# Tuning a nanobody against the RNA-binding protein KhpA

The target is KhpA, an RNA-binding protein from Thermorudis; the sequence used here may cover just one domain of it.

Target sequence: MSGLIRYLASQLVERPDAIQIRSRRRGRAVIIRLSVAPDQLGKVIGREGRIARAMRTLLSIAAIRYGVHASLTIDDQIEPEQQPATEA

The site spans helical residues of the target (P38, D39, L41, I45, A52, R53, R56), a strand running from L72 to D75, and loop residues E48, G49, D76 and Q77. The binder is a nanobody of 119 residues.

Starting binder: QVQLQESGGGLVQAGGSLRLSCAASGITISDHAVAWYRQTPGKQRERIAIIDIDGRIDYVDSVKGRFTISRDDAKNTMYLQMNSLIPEDTAVYYCNLARDVYGVEVLFWGRGTQVTVSS

In silico complex, binder last:
């Protein structure tokens, strides 16, 4: 599911290598956070949120295949290394 | 393009006061929950004050009674009044806007301003 969101975001932004994706699983719930450069955030949200809504819909369909409930958070934070020892 | 810019940070002695401002451009804060977060090195960013979209205000216990969040929608700016500062308040402070867009949480962050409280 993170791969789906990374693929979609990479088609929308100018700097796909600046995309950060984190996921957290809590039982059958999966929370996916998409972070992009501040100047690119509008491209992943779209006019009136239409792009973000479409990504959420596709994510929900994919989640059925994996038997989970997925949620999407989008932010403009490219976090500096806050955990210098935990780059994965 | 959306930008949030904090100002008003700096060095202050314990017991002192600072007022942080966060000016927004490219986005209207009136449609968002507004919040202040802070972060110390090696720790996760924590939300310390929020005005939600219904106007409800909440604070973490460590700042309650000392800090006051406010917003001025006409100036597109949010504020944090910080009184009775203690050294434990030393951190980078970030403003934040949050909105739900069809079940997607969308967050906007400021770049941060350093607040240092000397004993």
């Amino acid at each position: 599911m993170s791969g789906l969101i990374r693929y979609l975001a990479s088609q929308l932004v100018e700097r796909p290598d600046a995309i950060q994706i984190r996921s957290r699983r809590r039982g059958r719930a999966v929370i996916i956070r998409l972070s992009v450069a501040p100047d690119q955030l509008g491209k992943v949200i779209g006019r009136e949120g239409r792009i973000a809504r479409a990504m959420r819909t596709l994510l929900s369909i994919a989640a059925i295949r994996y038997g989970v409930h997925a949620s999407l958070t989008i932010d403009d934070q490219i976090e500096p290394e806050q955990q210098p020892a935990t780059e994965a | 393009q959306v930008q949030l810019q904090e100002s008003g940070g700096g060095l202050v002695q314990a017991g002192g006061s600072l007022r942080l401002s966060c000016a927004a451009s490219g986005i209207t804060i009136s449609d968002h929950a507004v919040a202040w977060y802070r972060q110390t090195p090696g720790k996760q960013r924590e939300r310390i004050a929020i005005i939600d979209i219904d106007g409800r205000i909440d604070y973490v216990d460590s700042v309650k009674g000392r800090f006051t969040i406010s917003r001025d929608d006409a100036k597109n700016t949010m504020y944090l009044q910080m009184n009775s500062l203690i050294p434990e308040d030393t951190a980078v402070y970030y403003c934040n806007l949050a909105r739900d867009v069809y079940g997607v949480e969308v967050l906007f962050w400021g770049r941060g301003t350093q607040v240092t409280v000397s004993s």

Residues are numbered sequentially along each chain, without an antibody numbering scheme. All structures and binding effects described here come from computation, and none has been measured.

At the start, the binder engages mainly through CDR3. Its E105 and L107 form backbone hydrogen bonds with the target strand, while V104 nestles against target A52, R56, L72 and I74. Binder Y102, V106 and F108 lean on target R53, I45 and L41, respectively, and framework residues R45 and W109 both reach target Q77.

Each design below makes replacements in the binder and is compared with the reference, the best design up to that point. The starting binder is the first reference.

## V101→I and Y102→F

With V101→I and Y102→F in place, the binder is predicted to roughly match the reference. In CDR3, V101 only grazes target G49, and the longer isoleucine adds just a faint touch on target I45. Phenylalanine at 102 keeps tyrosine's packing against target R53 and its backbone hydrogen bond to R56, which suggests that the hydroxyl contributes little. Neither replacement is kept.

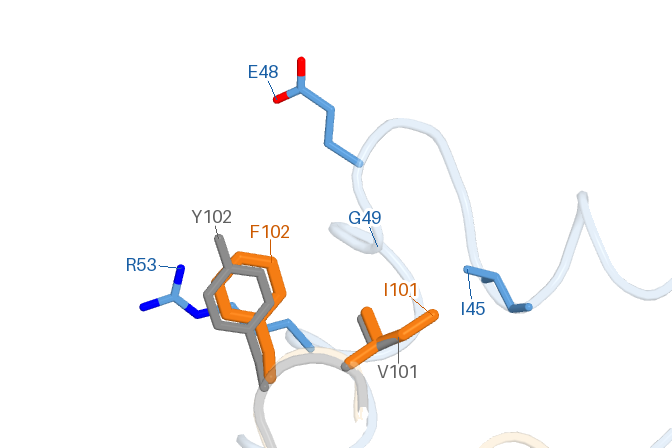
V101→I and Y102→F beside target I45, E48, G49 and R53, with old side chains in gray, new ones in orange and target residues in blue. Each close-up shows one of several predicted models, with close polar atoms joined by dashes; the text counts only contacts that most of the models share.

## L107→I

Checked in silico, L107→I looks like a downgrade. Like leucine, isoleucine rests on target T73 and D75 and bonds through its backbone to I74. It even adds a backbone bond to target D76. Elsewhere, binder F108 gains contact with target D76 and binder G42 with target Q82, while binder W109 loses its packing on target D75. These mixed shifts do not clearly explain the decline. Leucine stays.

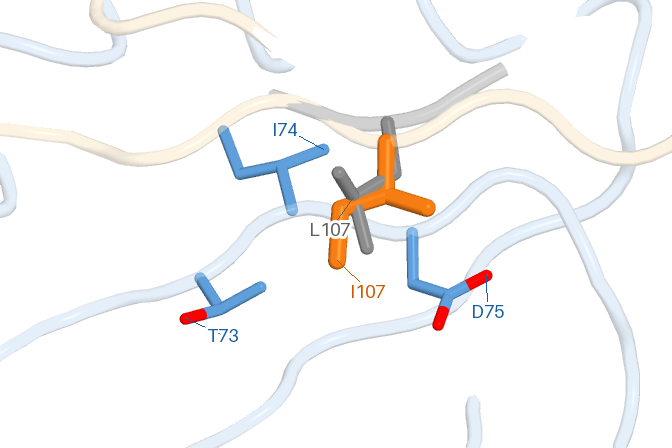
L107→I beside target T73, I74 and D75.

## L107→D

With L107→D, affinity for the target is expected to fall sharply. The design yields no reliable bound structure, so its contacts cannot be read. Leucine lies against target D75, however, and an aspartate here would plausibly bring two negative charges together. The reference is unchanged.

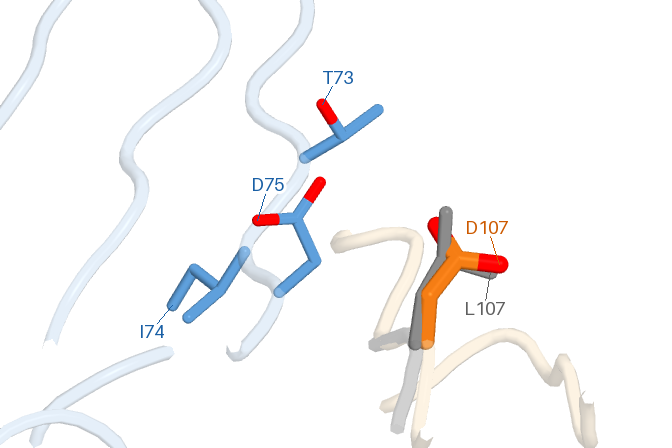
L107→D beside target T73, I74 and D75.

## G103→L and E105→S

The pair G103→L and E105→S is predicted to be unfavorable for binding. G103 only brushes target R56 and L72, whereas leucine packs against R56. Serine at 105 preserves glutamate's backbone bonds to target L72 and I74 and its contact with T73. The contacts thus offer no obvious cause, and the loss cannot be assigned to either replacement. Both are dropped.

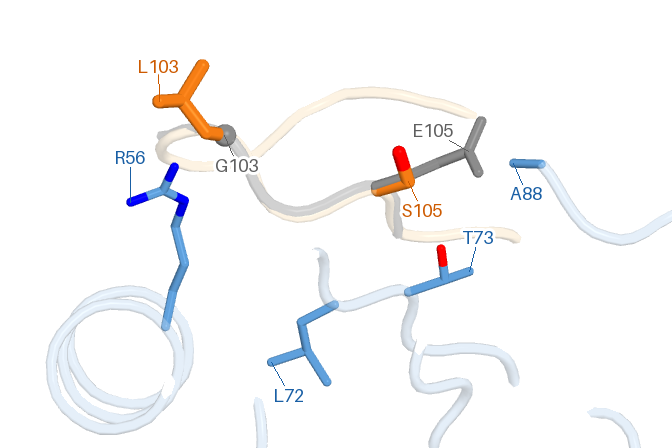
G103→L and E105→S with target R56, L72, T73 and A88.

## Y102→S and E105→D

Relative to the reference, Y102→S with E105→D reduces predicted binding. The model cannot place this design with confidence. Serine removes the ring that lies on target R53, and aspartate shortens a residue paired with the target strand. Aspartate generally suits strands less well than glutamate, so either change could be responsible. Neither is carried forward.

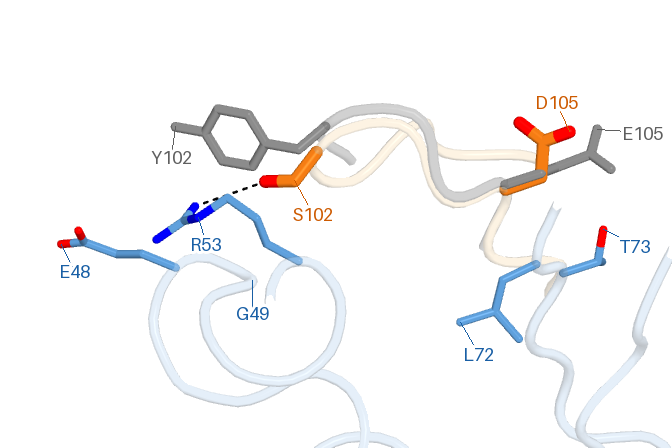
Y102→S and E105→D with target E48, G49, R53, L72 and T73.

## V101→H

Carrying V101→H, the binder appears in the model to fall far short of the reference. Valine makes only glancing contact with target G49, yet substituting a polar ring leaves no dependable binding pose. A residue can matter without touching much, perhaps because it shapes its own loop. Valine is retained.

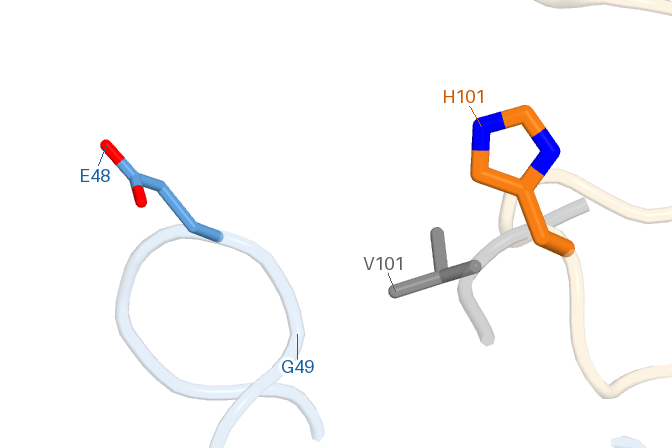
V101→H near target E48 and G49.

## F108→Q

In silico, F108→Q looks like a wash. Glutamine packs against target L41 as phenylalanine does, probably using the nonpolar stretch of its side chain. This contact does not seem to require an aromatic ring. With nothing gained, the reference keeps F108.

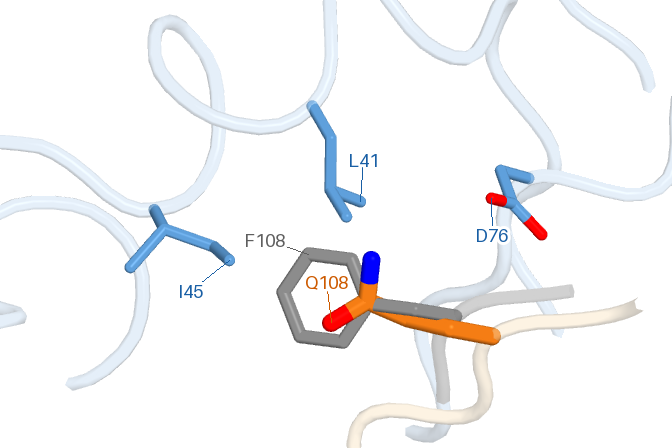
F108→Q with target L41, I45 and D76.

## V101→L

V101→L is expected to lower affinity greatly. No trustworthy complex emerges to compare with valine's light touch on target G49. Leucine is about as hydrophobic as the isoleucine tolerated earlier alongside Y102→F, so shape is the likelier issue. Valine and isoleucine branch at the beta carbon, which favors an extended backbone, while leucine and histidine do not. The replacement is discarded.

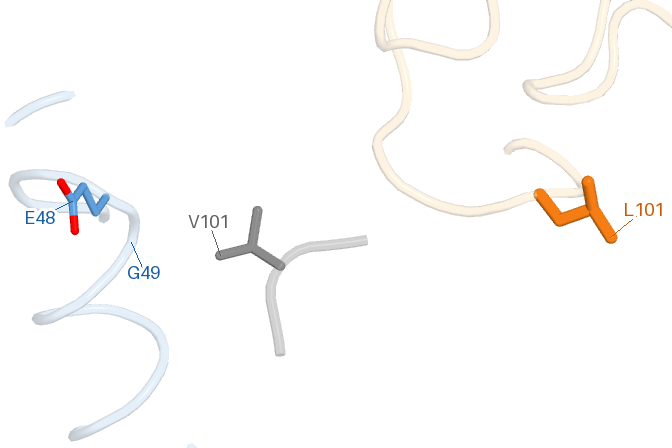
V101→L, overlaid on the reference pose, near target E48 and G49.

## G103→I

G103→I is computed to be highly unfavorable for binding. Glycine sits lightly against target R56 and L72, and with isoleucine the bound arrangement becomes uncertain. Glycine can adopt backbone angles that other residues resist, and it takes up minimal room. Either property may matter in this part of CDR3, and G103 stays.

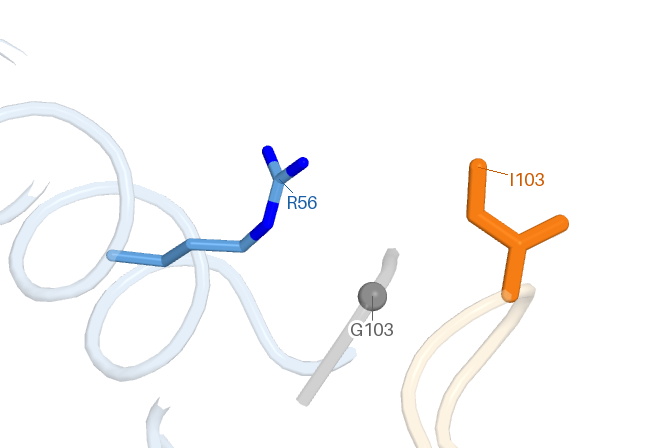
G103→I, overlaid on the reference pose, beside target R56.

## G103→H

Compared with the reference, G103→H weakens modelled binding. Again no well-defined complex forms. The penalty is smaller than with isoleucine, but a flat, polar side chain next to target R56 still seems a poor substitute for having none. The reference stands.

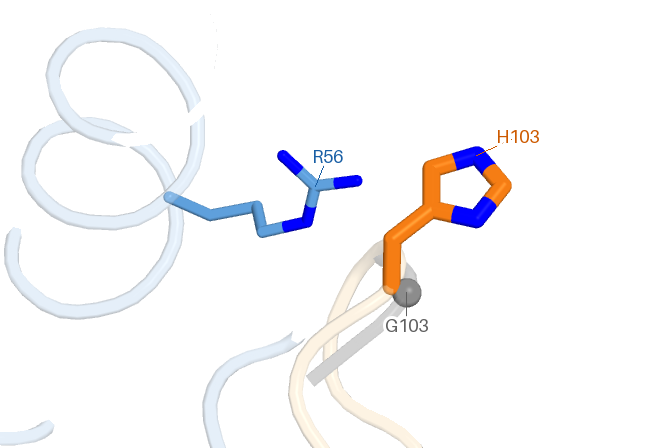
G103→H beside target R56.

## R99→K

With R99→K in place, predicted binding is about level with the reference. Neither arginine nor lysine at this CDR3 position holds a steady contact with the target, and the positive charge is conserved, so a small effect is unsurprising. R99 is kept.

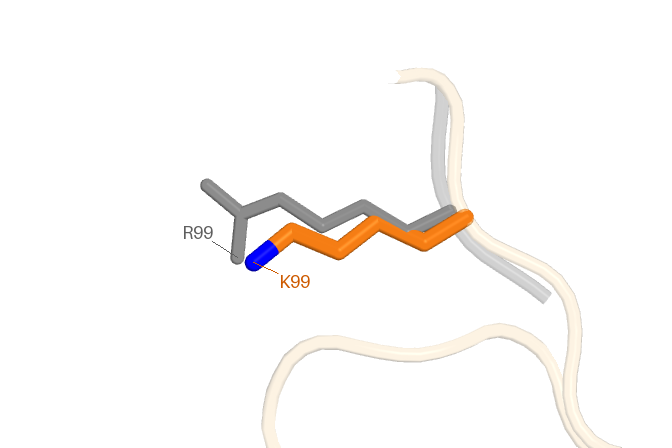
R99→K, with no target residue near enough to be shown.

## Y102→F and V106→R

In the calculations, Y102→F with V106→R looks like a major downgrade. The design has no convincing pose. In the reference, V106 rests on target I45, a hydrophobic contact ill suited to a long, charged arginine. Since Y102→F was tolerated in another pairing, suspicion falls on V106→R, although it is not tested alone. Both are set aside.

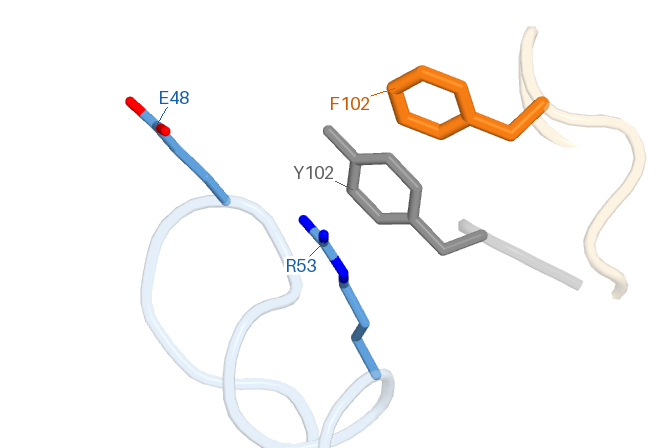
Y102→F, overlaid on the reference pose, with target E48 and R53.

## Y102→H

With Y102→H, affinity is predicted to increase. Tyrosine packs on target R53 and bonds through its backbone to R56. Histidine no longer shows that bond, but it keeps the R53 contact, adds packing on target G49 and forms a hydrogen bond to the backbone of target E48. Its compact ring appears to offer both a flat packing face and a well-placed nitrogen, a combination that tyrosine, phenylalanine and serine lack. This design becomes the reference.

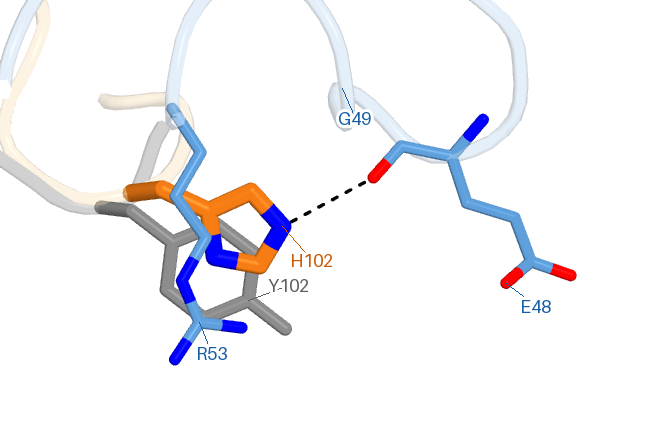
Y102→H with target E48, G49 and R53.

## G103→E

G103→E is predicted to be strongly unfavorable. In the new reference, the backbone of G103 hydrogen-bonds to target R56. Glutamate might seem a natural partner for that arginine, yet the model finds no stable placement for the design. Opposite charge apparently cannot make up for losing glycine's small size or flexibility. Glycine remains.

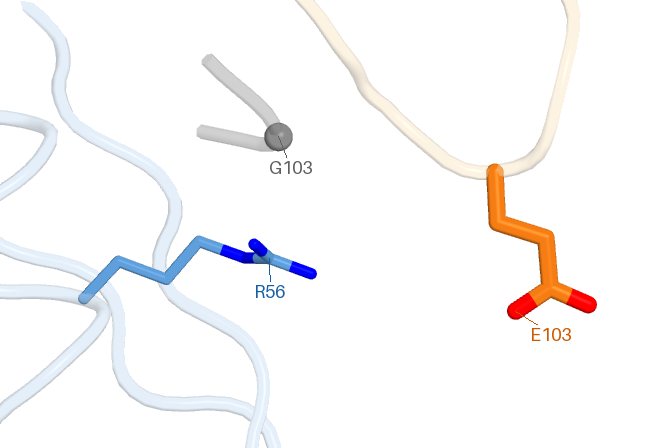
G103→E, overlaid on the reference pose, beside target R56.

## H32→N and F108→Y

Relative to the reference, H32→N with F108→Y improves predicted binding. Position 32, in CDR1, has no persistent target contact before or after. Tyrosine at 108 packs on target L41 just as phenylalanine does, while adding a hydroxyl. The contacts do not account for the gain, and neither replacement can take sole credit. Both join H102 in the new reference.

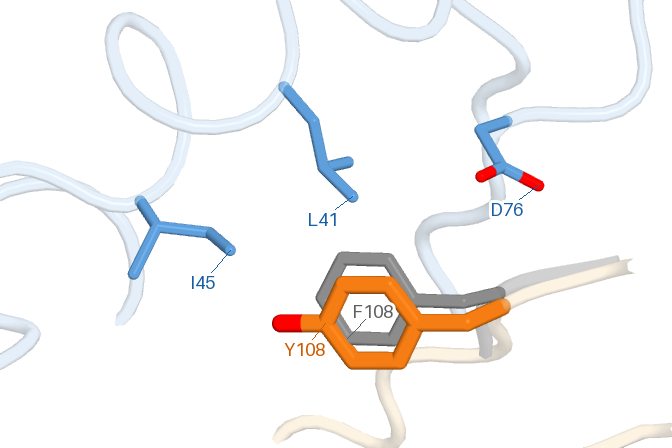
F108→Y with target L41, I45 and D76.

## G103→F and V106→S

With G103→F and V106→S in place, the binder is predicted to fall well below the reference, and its position on the target is unresolved. Phenylalanine puts bulk where glycine just skims target R56. Serine removes the hydrophobic surface with which V106 now covers target L41 and I45. Both could hurt, and their shares cannot be separated. Neither is kept.

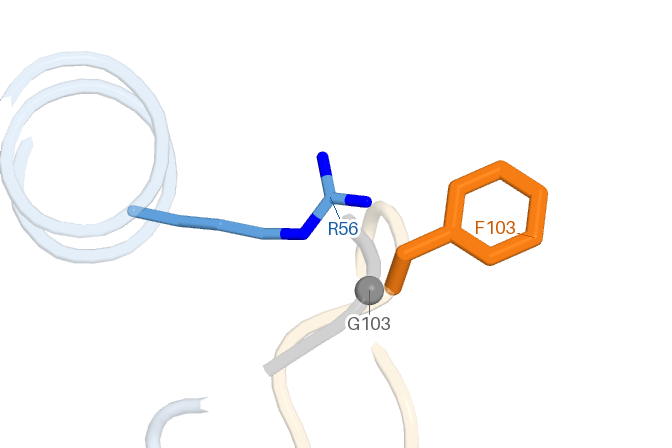
G103→F, overlaid on the reference pose, beside target R56.

## L107→N

Evaluated in silico, L107→N looks like an upgrade. In this reference, leucine packs on target T73 and D75 and makes backbone bonds to I74 and D76. Asparagine gives up the T73 contact, keeps the rest and adds a hydrogen bond to D75. Elsewhere, the backbones of binder H102 and G110 gain bonds to target R56 and Q77, respectively. Binder R45 loses its packing on target Q77, and binder E105 loses a hydrogen bond to target T73.

The comparison with aspartate is instructive, though it was tried in an earlier reference. The two are nearly the same shape, but asparagine is neutral and can donate a hydrogen bond to a carboxylate, which aspartate, leucine and isoleucine side chains normally cannot. This probably underlies the gain, and N107 is kept.

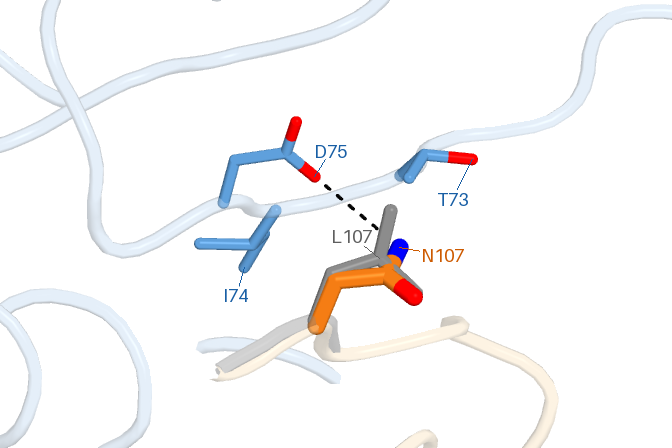
L107→N beside target T73, I74 and D75.

## The resulting design

The best design overall carries H32→N, Y102→H, L107→N and F108→Y. It is predicted to bind far better than the starting nanobody, with a confidently modelled interface.

Final binder: QVQLQESGGGLVQAGGSLRLSCAASGITISDNAVAWYRQTPGKQRERIAIIDIDGRIDYVDSVKGRFTISRDDAKNTMYLQMNSLIPEDTAVYYCNLARDVHGVEVNYWGRGTQVTVSS

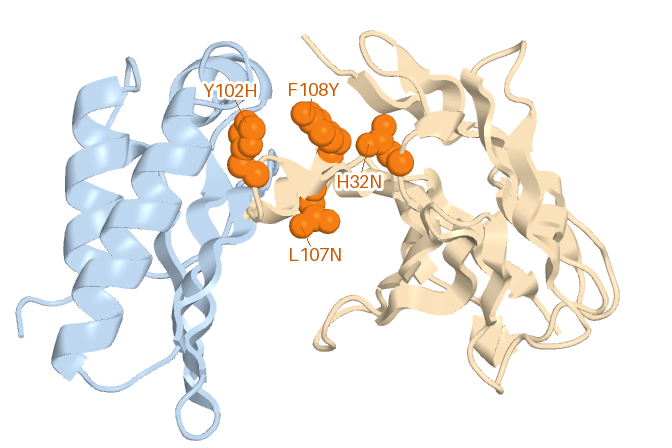
The whole final complex, with the target in pale blue, the binder in pale orange and the side chains that differ from the start as orange spheres.

## What this target wants from a binder

The predictions favor a CDR3 that pairs with the target strand, using the backbones of binder positions 105 and 107 to bond with target L72, I74 and D76. Framework residues R45, W109 and G110 extend the interface to target D76 and Q77. Binder V104 and V106 supply small hydrophobic side chains, the first against target A52, R56, L72 and I74, the second against L41 and I45. V104 is never varied, and arginine and serine at 106 fare badly, though only in paired replacements.

The clearest predicted gains come from polar side chains with a specific partner: histidine at 102 for the backbone of target E48, and asparagine at 107 for target D75. Position 108, against target L41, is more forgiving, with tyrosine favored in combination with binder N32. Position 99 accepts arginine or lysine.

The predictions also favor glycine at 103 and a beta-branched residue at 101, even though both touch the target only modestly. They argue against adding a side chain at 103, against leucine or histidine at 101, and against isoleucine or, especially, a negatively charged aspartate at 107.